Nanobody variants against Methanothrix glutamine--fructose-6-phosphate transaminase

The target is glutamine--fructose-6-phosphate transaminase (isomerizing) from Methanothrix, possibly one domain of it.

Target sequence: MVGIIGYIGEEEAKPILLQGLKNLESMDYDSLGLATLSDRLFIAKSVGKLDGAIDDLLKEFEGNIGIAHTRRATHGHICVANAHPHTDCKNRVAIVHNGVIENHKELKEELLSRGHIFTSSTDSEVIAHLIEEGLKAGRSFIAACMDAFKRLQGCYALLVISPDARRLVAFRKDLPLVVGVAEGGIIFASDASVLLQWTPKMIYLQNNDVAVACKKELVLRNLIDGEEE

Starting nanobody, numbered sequentially: EVQLVESGGGLVQPGGSLTLSCAASGFTFRYNWMAWYRQAPGKKRELVAGIFNEGIITYDDSVKGRFTISRDNAKNSVYLQMNSLRAEDTAVYYCARSERWGWDSRPDVWGQGTLVTVSS

Predicted complex (target, then binder):
């Protein structure tokens, strides 16, 4: 695992995400991807480093909300399907995740029995499908995220976006995740040094902190106590 | 019950110093944006300073360089150190809390206020 970047604000997300991915080039990674959100999700992933291969995929990307990830495979094959972001069955949710979901096999078996279709072999994909379950049950996006996060066992830093809500949700346990408060936007990264190019104003999330950001607001809450937006 | 209690107001001469304190209770303090506002006679309440942590602090231009906001999450307290006080700083000072930080965020809890008078 190497890097996570997220953005929500007044500016287009794509240039900000690409700049953050470029800052991660000094790290050794084997795949990358990003998603942006306007009235729908745009998702692109690629094997290899940030170069011309992904530029062609990004031509039509729009939106002021987005997430990006660089992956160094420790489990699963190096392929486009295993790169982040991951989505649910209906492309209603996109997630990026650093860490290990120790109970992913049990969760995946349950999700398969409910008709979910998986497109990767990573442990991380279960997160998107768990959130989908909450949305199908009529839970708000924030509540669906929190319900899913409570079921995870392991270590994680993750970001979630959805066209169903104009929000970016961040959560961590045992892995770093930092929130940068910049003029006109909020930027998320797994490494504070990535954020310094935009802002010195940082919030270091603690274990079980959930950050919920929209264009002009940031709210922090505890995973155990928080349920609603 | 969410409560904010200010203290430390009083009469001080121009050029003097004063420290305001605000004790908070009834909520998870570190998740909240804390601020000091002031209201001079006949004027509307205005932001003086706001803080989330040591790296995220805002000051009104009229107090920049003279006032310092700080917080102590272990004591659930926020402070305003006021130096080089001027007559125009005379106001009731209010501690305020917001669960939301934003460009147009509004506090959702207010203290009762503490009076600061700067007079010869």
């Amino acid at each position: 695992m190497v890097g996570i970047i997220g953005y929500i604000g007044e500016e287009e997300a794509k240039p900000i995400l690409l700049q953050g991915l470029k800052n991660l080039e000094s790290m050794d990674y084997d795949s990358l991807g990003l998603a942006t959100l306007s009235d729908r999700l745009f998702i692109a992933k690629s094997v290899g480093k940030l170069d011309g291969a992904i530029d062609d995929l990004l031509k039509e990307f729009e939106g002021n909300i987005g997430i990006a990830h660089t992956r160094r495979a420790t489990h699963g094959h190096i392929c486009v399907a295993n790169a982040h972001p991951h989505t649910d069955c209906k492309n209603r949710v996109a997630i990026v995740h650093n860490g290990v979901i120790e109970n992913h096999k049990e969760l995946k078996e349950e999700l398969l029995s409910r008709g979910h279709i998986f497109t990767s072999s990573t442990d991380s994909e279960v997160i998107a499908h768990l959130i989908e379950e909450g949305l199908k049950a009529g839970r708000s996006f924030i509540a669906a995220c929190m319900d899913a996060f409570k079921r995870l066992q392991g270590c994680y830093a993750l970001l979630v976006i959805s066209p169903d809500a104009r929000r970016l949700v961040a959560f961590r346990k045992d892995l770093p995740l930092v929130v940068g408060v910049a003029e006109g936007g909020i930027i998320f990264a797994s490494d504070a040094s990535v954020l310094l190019q935009w802002t010195p104003k940082m919030i270091y999330l603690q274990n079980n902190d959930v950050a919920v950001a929209c264009k002009k607001e940031l709210v922090l809450r505890n995973l155990i106590d928080g349920e609603e937006e | 019950e969410v409560q904010l209690v200010e203290s430390g107001g009083g009469l001080v001469q121009p050029g003097g110093s004063l420290t305001l304190s605000c004790a908070a209770s009834g909520f998870t303090f570190r998740y909240n944006w804390m601020a000091w506002y002031r209201q001079a006679p006949g004027k509307k309440r205005e932001l003086v300073a706001g803080i989330f942590n040591e790296g995220i602090i805002t000051y009104d231009d009229s107090v920049k360089g003279r006032f310092t906001i700080s917080r102590d999450n272990a004591k659930n307290s926020v402070y305003l150190q006021m130096n080089s006080l001027r007559a125009e700083d005379t106001a009731v000072y209010y501690c305020a809390r917001s669960e939301r930080w934003g460009w147009d965020s509004r506090p959702d809890v207010w203290g009762q206020g503490t009076l600061v008078t700067v007079s010869s």

All structures here are modeled, so every effect on binding is a prediction rather than a measurement.

1. The Arg100→Ile variant of the binder roughly keeps its predicted affinity. In CDR3, Arg100 lies against the target's Glu217 and Val219 and forms a salt bridge with the glutamate. Isoleucine gives up the charge but touches both residues, which suggests that nonpolar packing can serve about as well here. The starting sequence remains the working design.

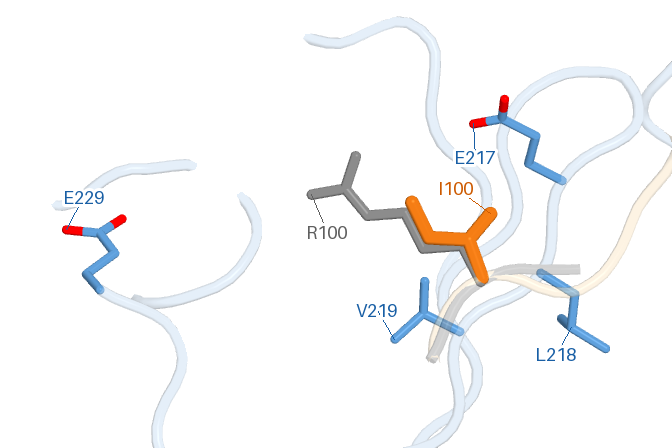
Arg100→Ile, with the old side chain in gray, the new one in orange, and target residues including Glu217 and Val219 in blue. Each close-up shows one of several predicted models, with close polar atoms joined by dashes; the text goes by what most predictions agree on, which may be fewer bonds.

2. Predicted affinity for the Tyr31→Arg variant goes down. This CDR1 tyrosine rests on the target's Asp209, Leu220, Arg221 and Asn222, hydrogen bonding to Asp209 and Asn222. The variant cannot be placed reliably, so repulsion from the target's Arg221 is only a possible explanation. Tyr31 stays.

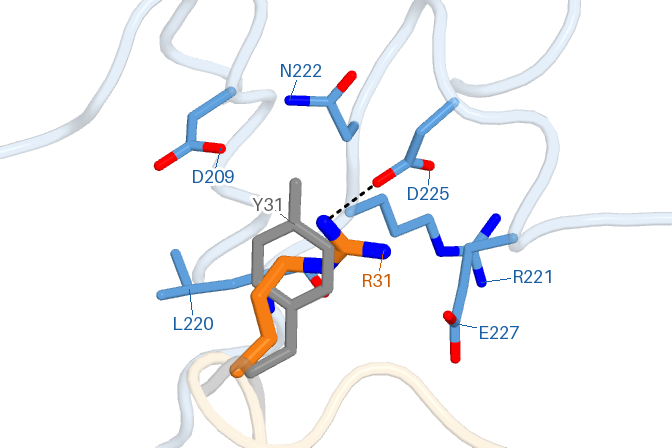
Tyr31→Arg near the target's Asp209, Leu220, Arg221 and Asn222.

3. When Gly55→Ala is modeled, the complex with the target is stabilized. This CDR2 position only grazes the target's Lys201, and as alanine also Met202. Nearby, the binder's Phe52 gains contact with target Leu218, Asn53 trades a hydrogen bond to the Met202 backbone for packing on target Ile203, and Ile56 leaves Lys201. The methyl group may act by settling the loop differently. Ala55 joins the working design.

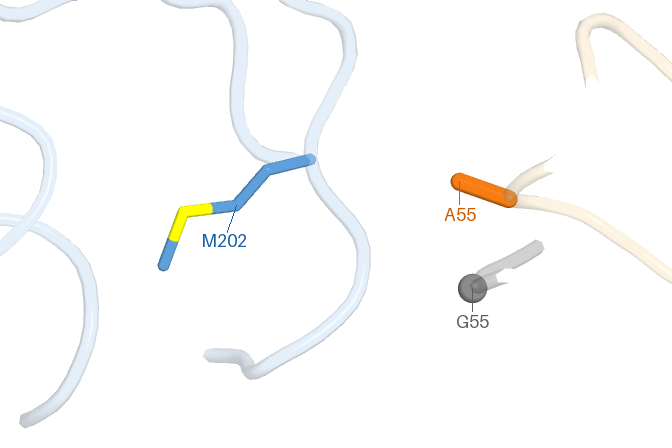
Gly55→Ala beside the target's Met202.

4. The variant combining Tyr31→Phe and Ala55→Gly loses predicted affinity. Phenylalanine keeps the ring's packing but cannot hydrogen bond to the target's Asp209 and Asn222, and the binder's Arg30 loses its hydrogen bond to target Gln206. Glycine undoes the CDR2 rearrangement of step 3, which could explain the loss by itself. Neither substitution is kept.

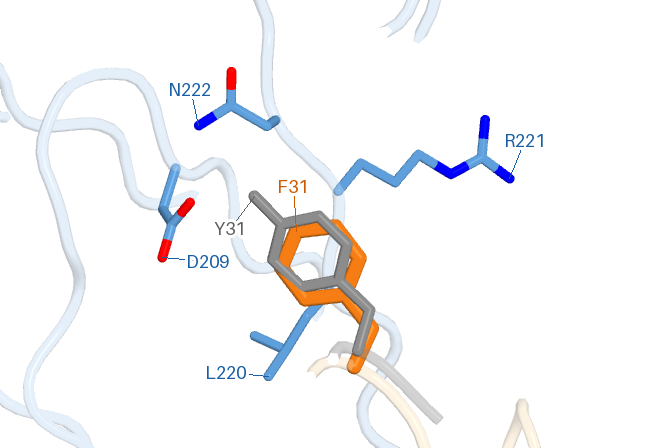
Tyr31→Phe with the target's Asp209, Leu220, Arg221 and Asn222.

5. With Arg30→Lys and Phe52→Lys together, predicted affinity falls sharply. In the working design, Arg30 pairs with the target's Asp209 and hydrogen bonds to Gln206, while Phe52 covers the target's Ile203, Leu218 and Leu220. A charge on that hydrophobic patch is plausibly costly, but the variant has no dependable pose and the two effects cannot be separated. Both are dropped.

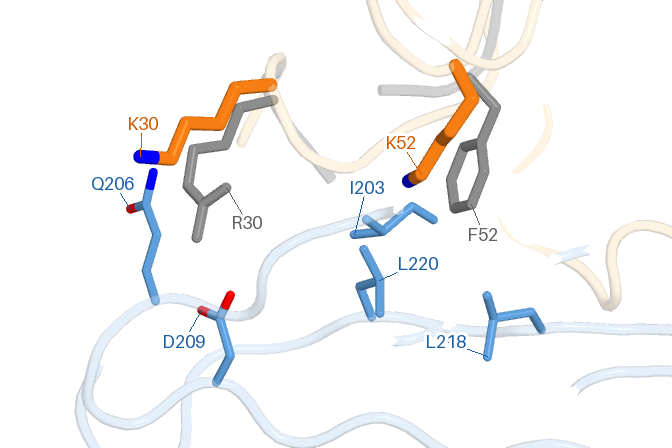
Arg30→Lys and Phe52→Lys laid onto the earlier pose, with the target's Ile203, Gln206, Asp209, Leu218 and Leu220.

6. Modeling Ile56→Trp strongly destabilizes the complex. Ile56 of CDR2 sits against the target's Val181 and Ile203, whereas tryptophan touches Val181 and Lys201. The binder's Phe52 and Asn53 lose the packing gained in step 3, and its Trp101 shifts from Val181 to Ile203. The bulky ring seems to disturb its neighbors, so Ile56 stays.

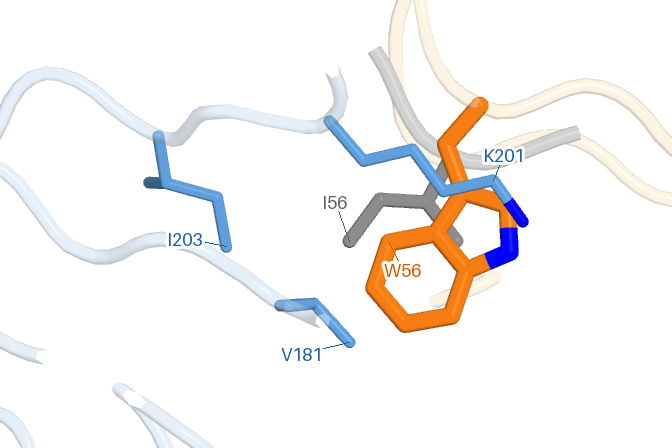
Ile56→Trp among the target's Val181, Lys201 and Ile203.

7. The Gly102→Ser variant holds about the same predicted affinity. Glycine in CDR3 only brushes the target's Lys216 and Glu217. Serine packs against Glu217, but the binder's Trp103 loses its backbone hydrogen bond to Lys216, and the two changes may cancel. The working design keeps glycine.

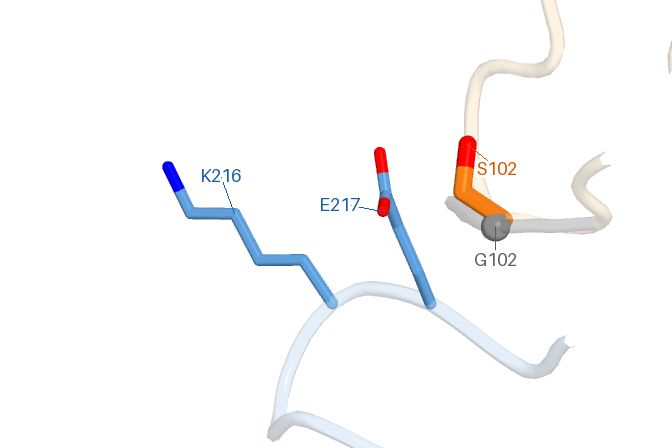
Gly102→Ser next to the target's Lys216 and Glu217.

8. Predicted affinity for the Phe52→Leu variant drops. Leucine still reaches the target's Ile203 but no longer Leu218 or Leu220. Hydrophobic character alone appears insufficient, probably because it takes a broad ring to span all three side chains. Phe52 is retained.

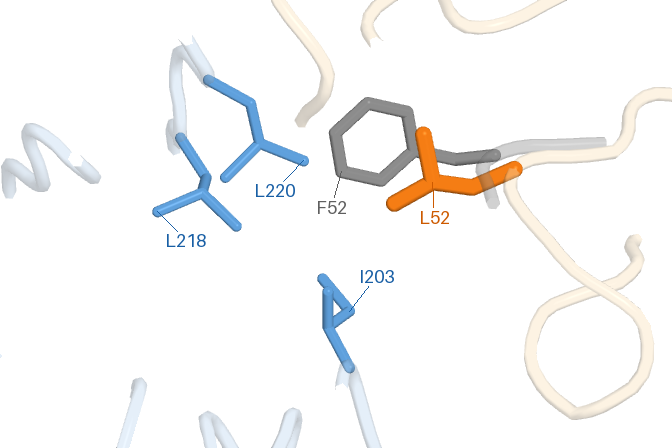
Phe52→Leu with the target's Ile203, Leu218 and Leu220.

9. When Tyr31→Ser is modeled, the complex is greatly destabilized. No trustworthy pose emerges, but serine is presumably too small and polar to replace a ring lying across the target's Leu220, Arg221 and Asn222, even though it also has a hydroxyl. The substitution is discarded.

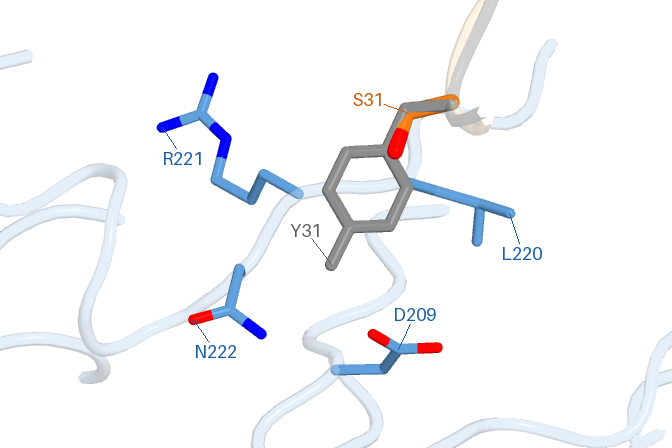
Tyr31→Ser laid onto the earlier pose, with the target's Asp209, Leu220, Arg221 and Asn222.

10. The variant carrying Tyr31→Leu and Gly102→Ser gains predicted affinity. Leucine packs against the target's Leu220 and Arg221 without either of tyrosine's hydrogen bonds, while Ser102 repeats the exchange of contacts seen in step 7. Serine alone was neutral there, so leucine is the likely source of the gain, perhaps through a better nonpolar fit. Both enter the working design.

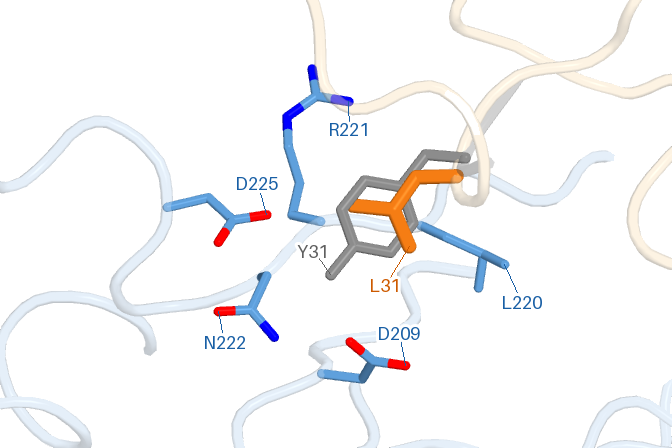
Tyr31→Leu near the target's Asp209, Leu220, Arg221 and Asn222.

11. Predicted affinity for the Trp103→Glu variant goes up. Where the CDR3 tryptophan simply leans on the target's Lys216, glutamate forms a salt bridge with it. A complementary charge seems to suit this loop lysine better than a large ring does, even though the binder's Arg30 loses its hydrogen bond to target Gln206. Glu103 is carried forward.

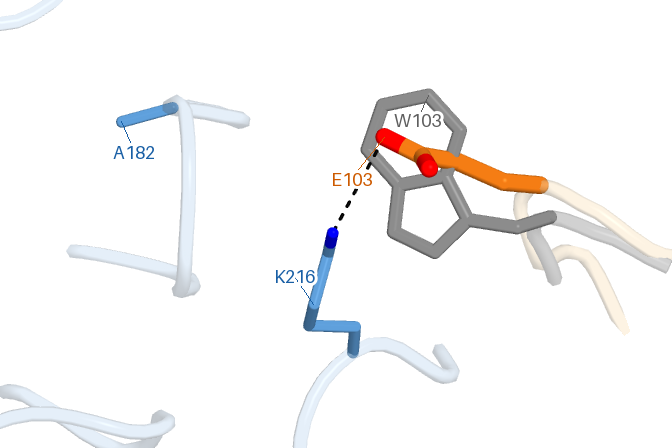
Trp103→Glu beside the target's Ala182 and Lys216.

12. Modeling Arg30→Asp with Glu103→Gln severely destabilizes the complex. The pair removes the charges behind two salt bridges, to the target's Asp209 and Lys216, and may set one aspartate against another. With no reliable placement for the variant, this remains an inference, and neither substitution can be singled out. The working design is unchanged.

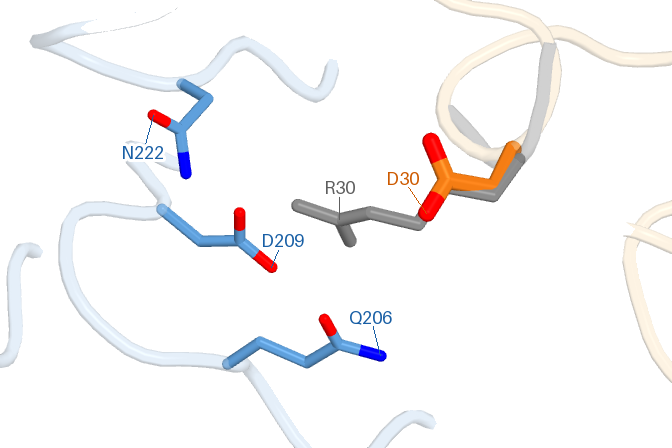
Arg30→Asp laid onto the earlier pose, with the target's Gln206, Asp209 and Asn222.

13. The variant with Trp101→Tyr and Glu103→Trp loses predicted affinity. Tyrosine preserves Trp101's contact with the target's Val181 and its backbone hydrogen bond to Leu218. Restoring Trp103 removes the salt bridge to target Lys216, which step 11 suggests could account for the decline, leaving tyrosine's own effect unknown. Neither is adopted.

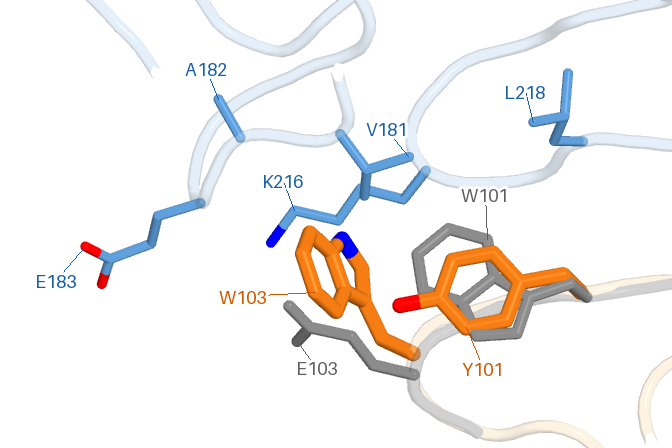
Trp101→Tyr and Glu103→Trp with the target's Val181, Lys216 and Leu218.

14. Predicted affinity for the Arg100→Asn variant declines. Asparagine still touches the target's Glu217 and Val219, with a hydrogen bond replacing the salt bridge, and the binder's Leu31 loses a contact with target Asn222. Isoleucine shed the same charge at little cost in step 1, albeit in an earlier background, so asparagine's smaller nonpolar surface may be the problem. Arg100 stays.

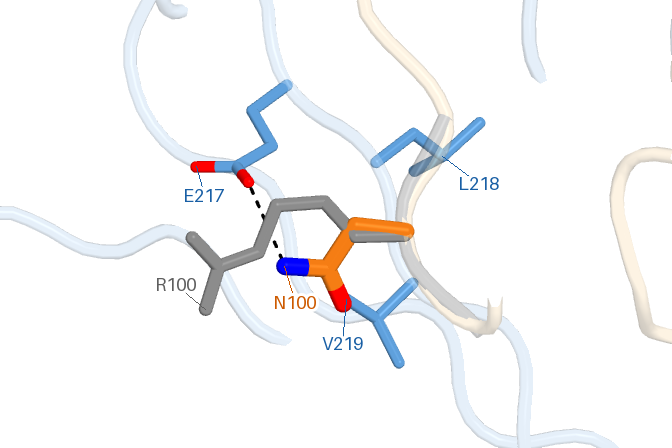
Arg100→Asn along the target's Glu217, Leu218 and Val219.

15. When Leu31→Phe is modeled, the complex is destabilized. Both side chains meet the target's Leu220, Arg221 and Asn222, so their own contacts do not explain the difference. The binder's Arg30 does lose its packing against target Gln206, hinting that the ring nudges CDR1. Leu31 is retained.

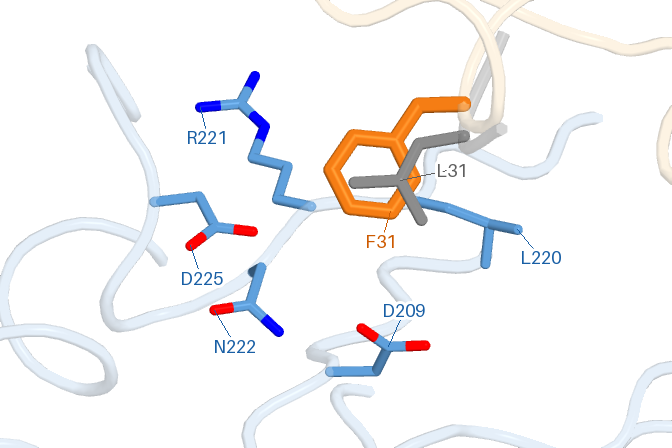
Leu31→Phe with the target's Leu220, Arg221 and Asn222.

16. The Trp101→Ile variant more or less keeps its predicted affinity. Isoleucine leaves the target's Val181 for Ile203, Leu218 and Leu220, and the backbone hydrogen bond to Leu218 survives. The binder's Phe52, Asn53 and Ala55 each lose a packing contact, possibly offsetting the new ones, although Asn53 regains its hydrogen bond to target Met202. Trp101 stays.

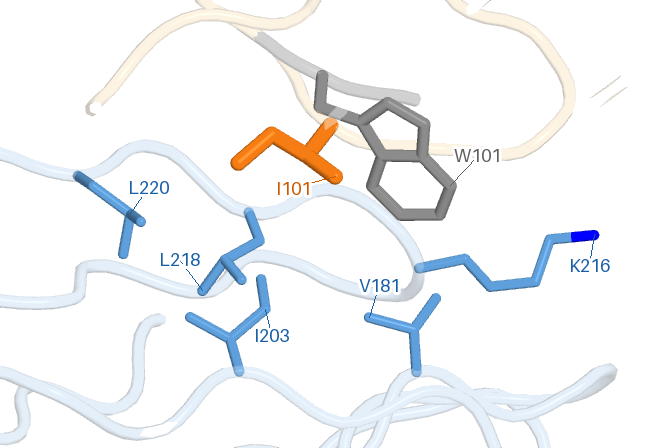
Trp101→Ile among the target's Val181, Ile203, Leu218 and Leu220.

The best design of the series carries Tyr31→Leu, Gly55→Ala, Gly102→Ser and Trp103→Glu. It is predicted to bind far better than the start, and its interface is modeled with confidence.

Final sequence: EVQLVESGGGLVQPGGSLTLSCAASGFTFRLNWMAWYRQAPGKKRELVAGIFNEAIITYDDSVKGRFTISRDNAKNSVYLQMNSLRAEDTAVYYCARSERWSEDSRPDVWGQGTLVTVSS

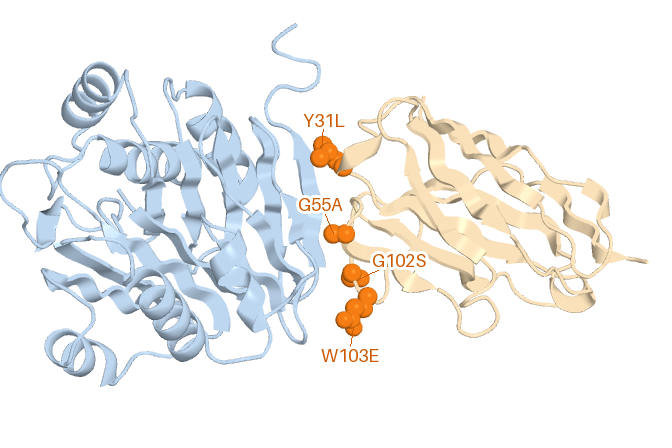
The final complex, with the target in pale blue, the binder in pale orange, and side chains that differ from the start as orange spheres.

For this target, the predictions favor well-fitted nonpolar side chains over its strands. On the binder, that means an aromatic Phe52 across the target's Ile203, Leu218 and Leu220, a compact Ile56 against target Val181, and leucine in preference to a ring at position 31, over target Leu220 to Asn222. Alanine is favored over glycine at binder position 55, apparently for its effect on CDR2. Binder position 101 accepts tryptophan or isoleucine, both keeping the backbone hydrogen bond to target Leu218, and position 102 takes glycine or serine.

Around that core, the predictions favor complementary charges, with the binder's Arg30 facing Asp209 and its Glu103 facing Lys216, although Arg30 is never varied alone. Binder position 100 suits arginine or isoleucine against the target's Glu217 and Val219. The substitutions to avoid are serine or arginine at 31, leucine at 52, tryptophan at 56 and asparagine at 100. Lysine at 52 and aspartate at 30 also look unfavorable, though that evidence comes only from paired substitutions.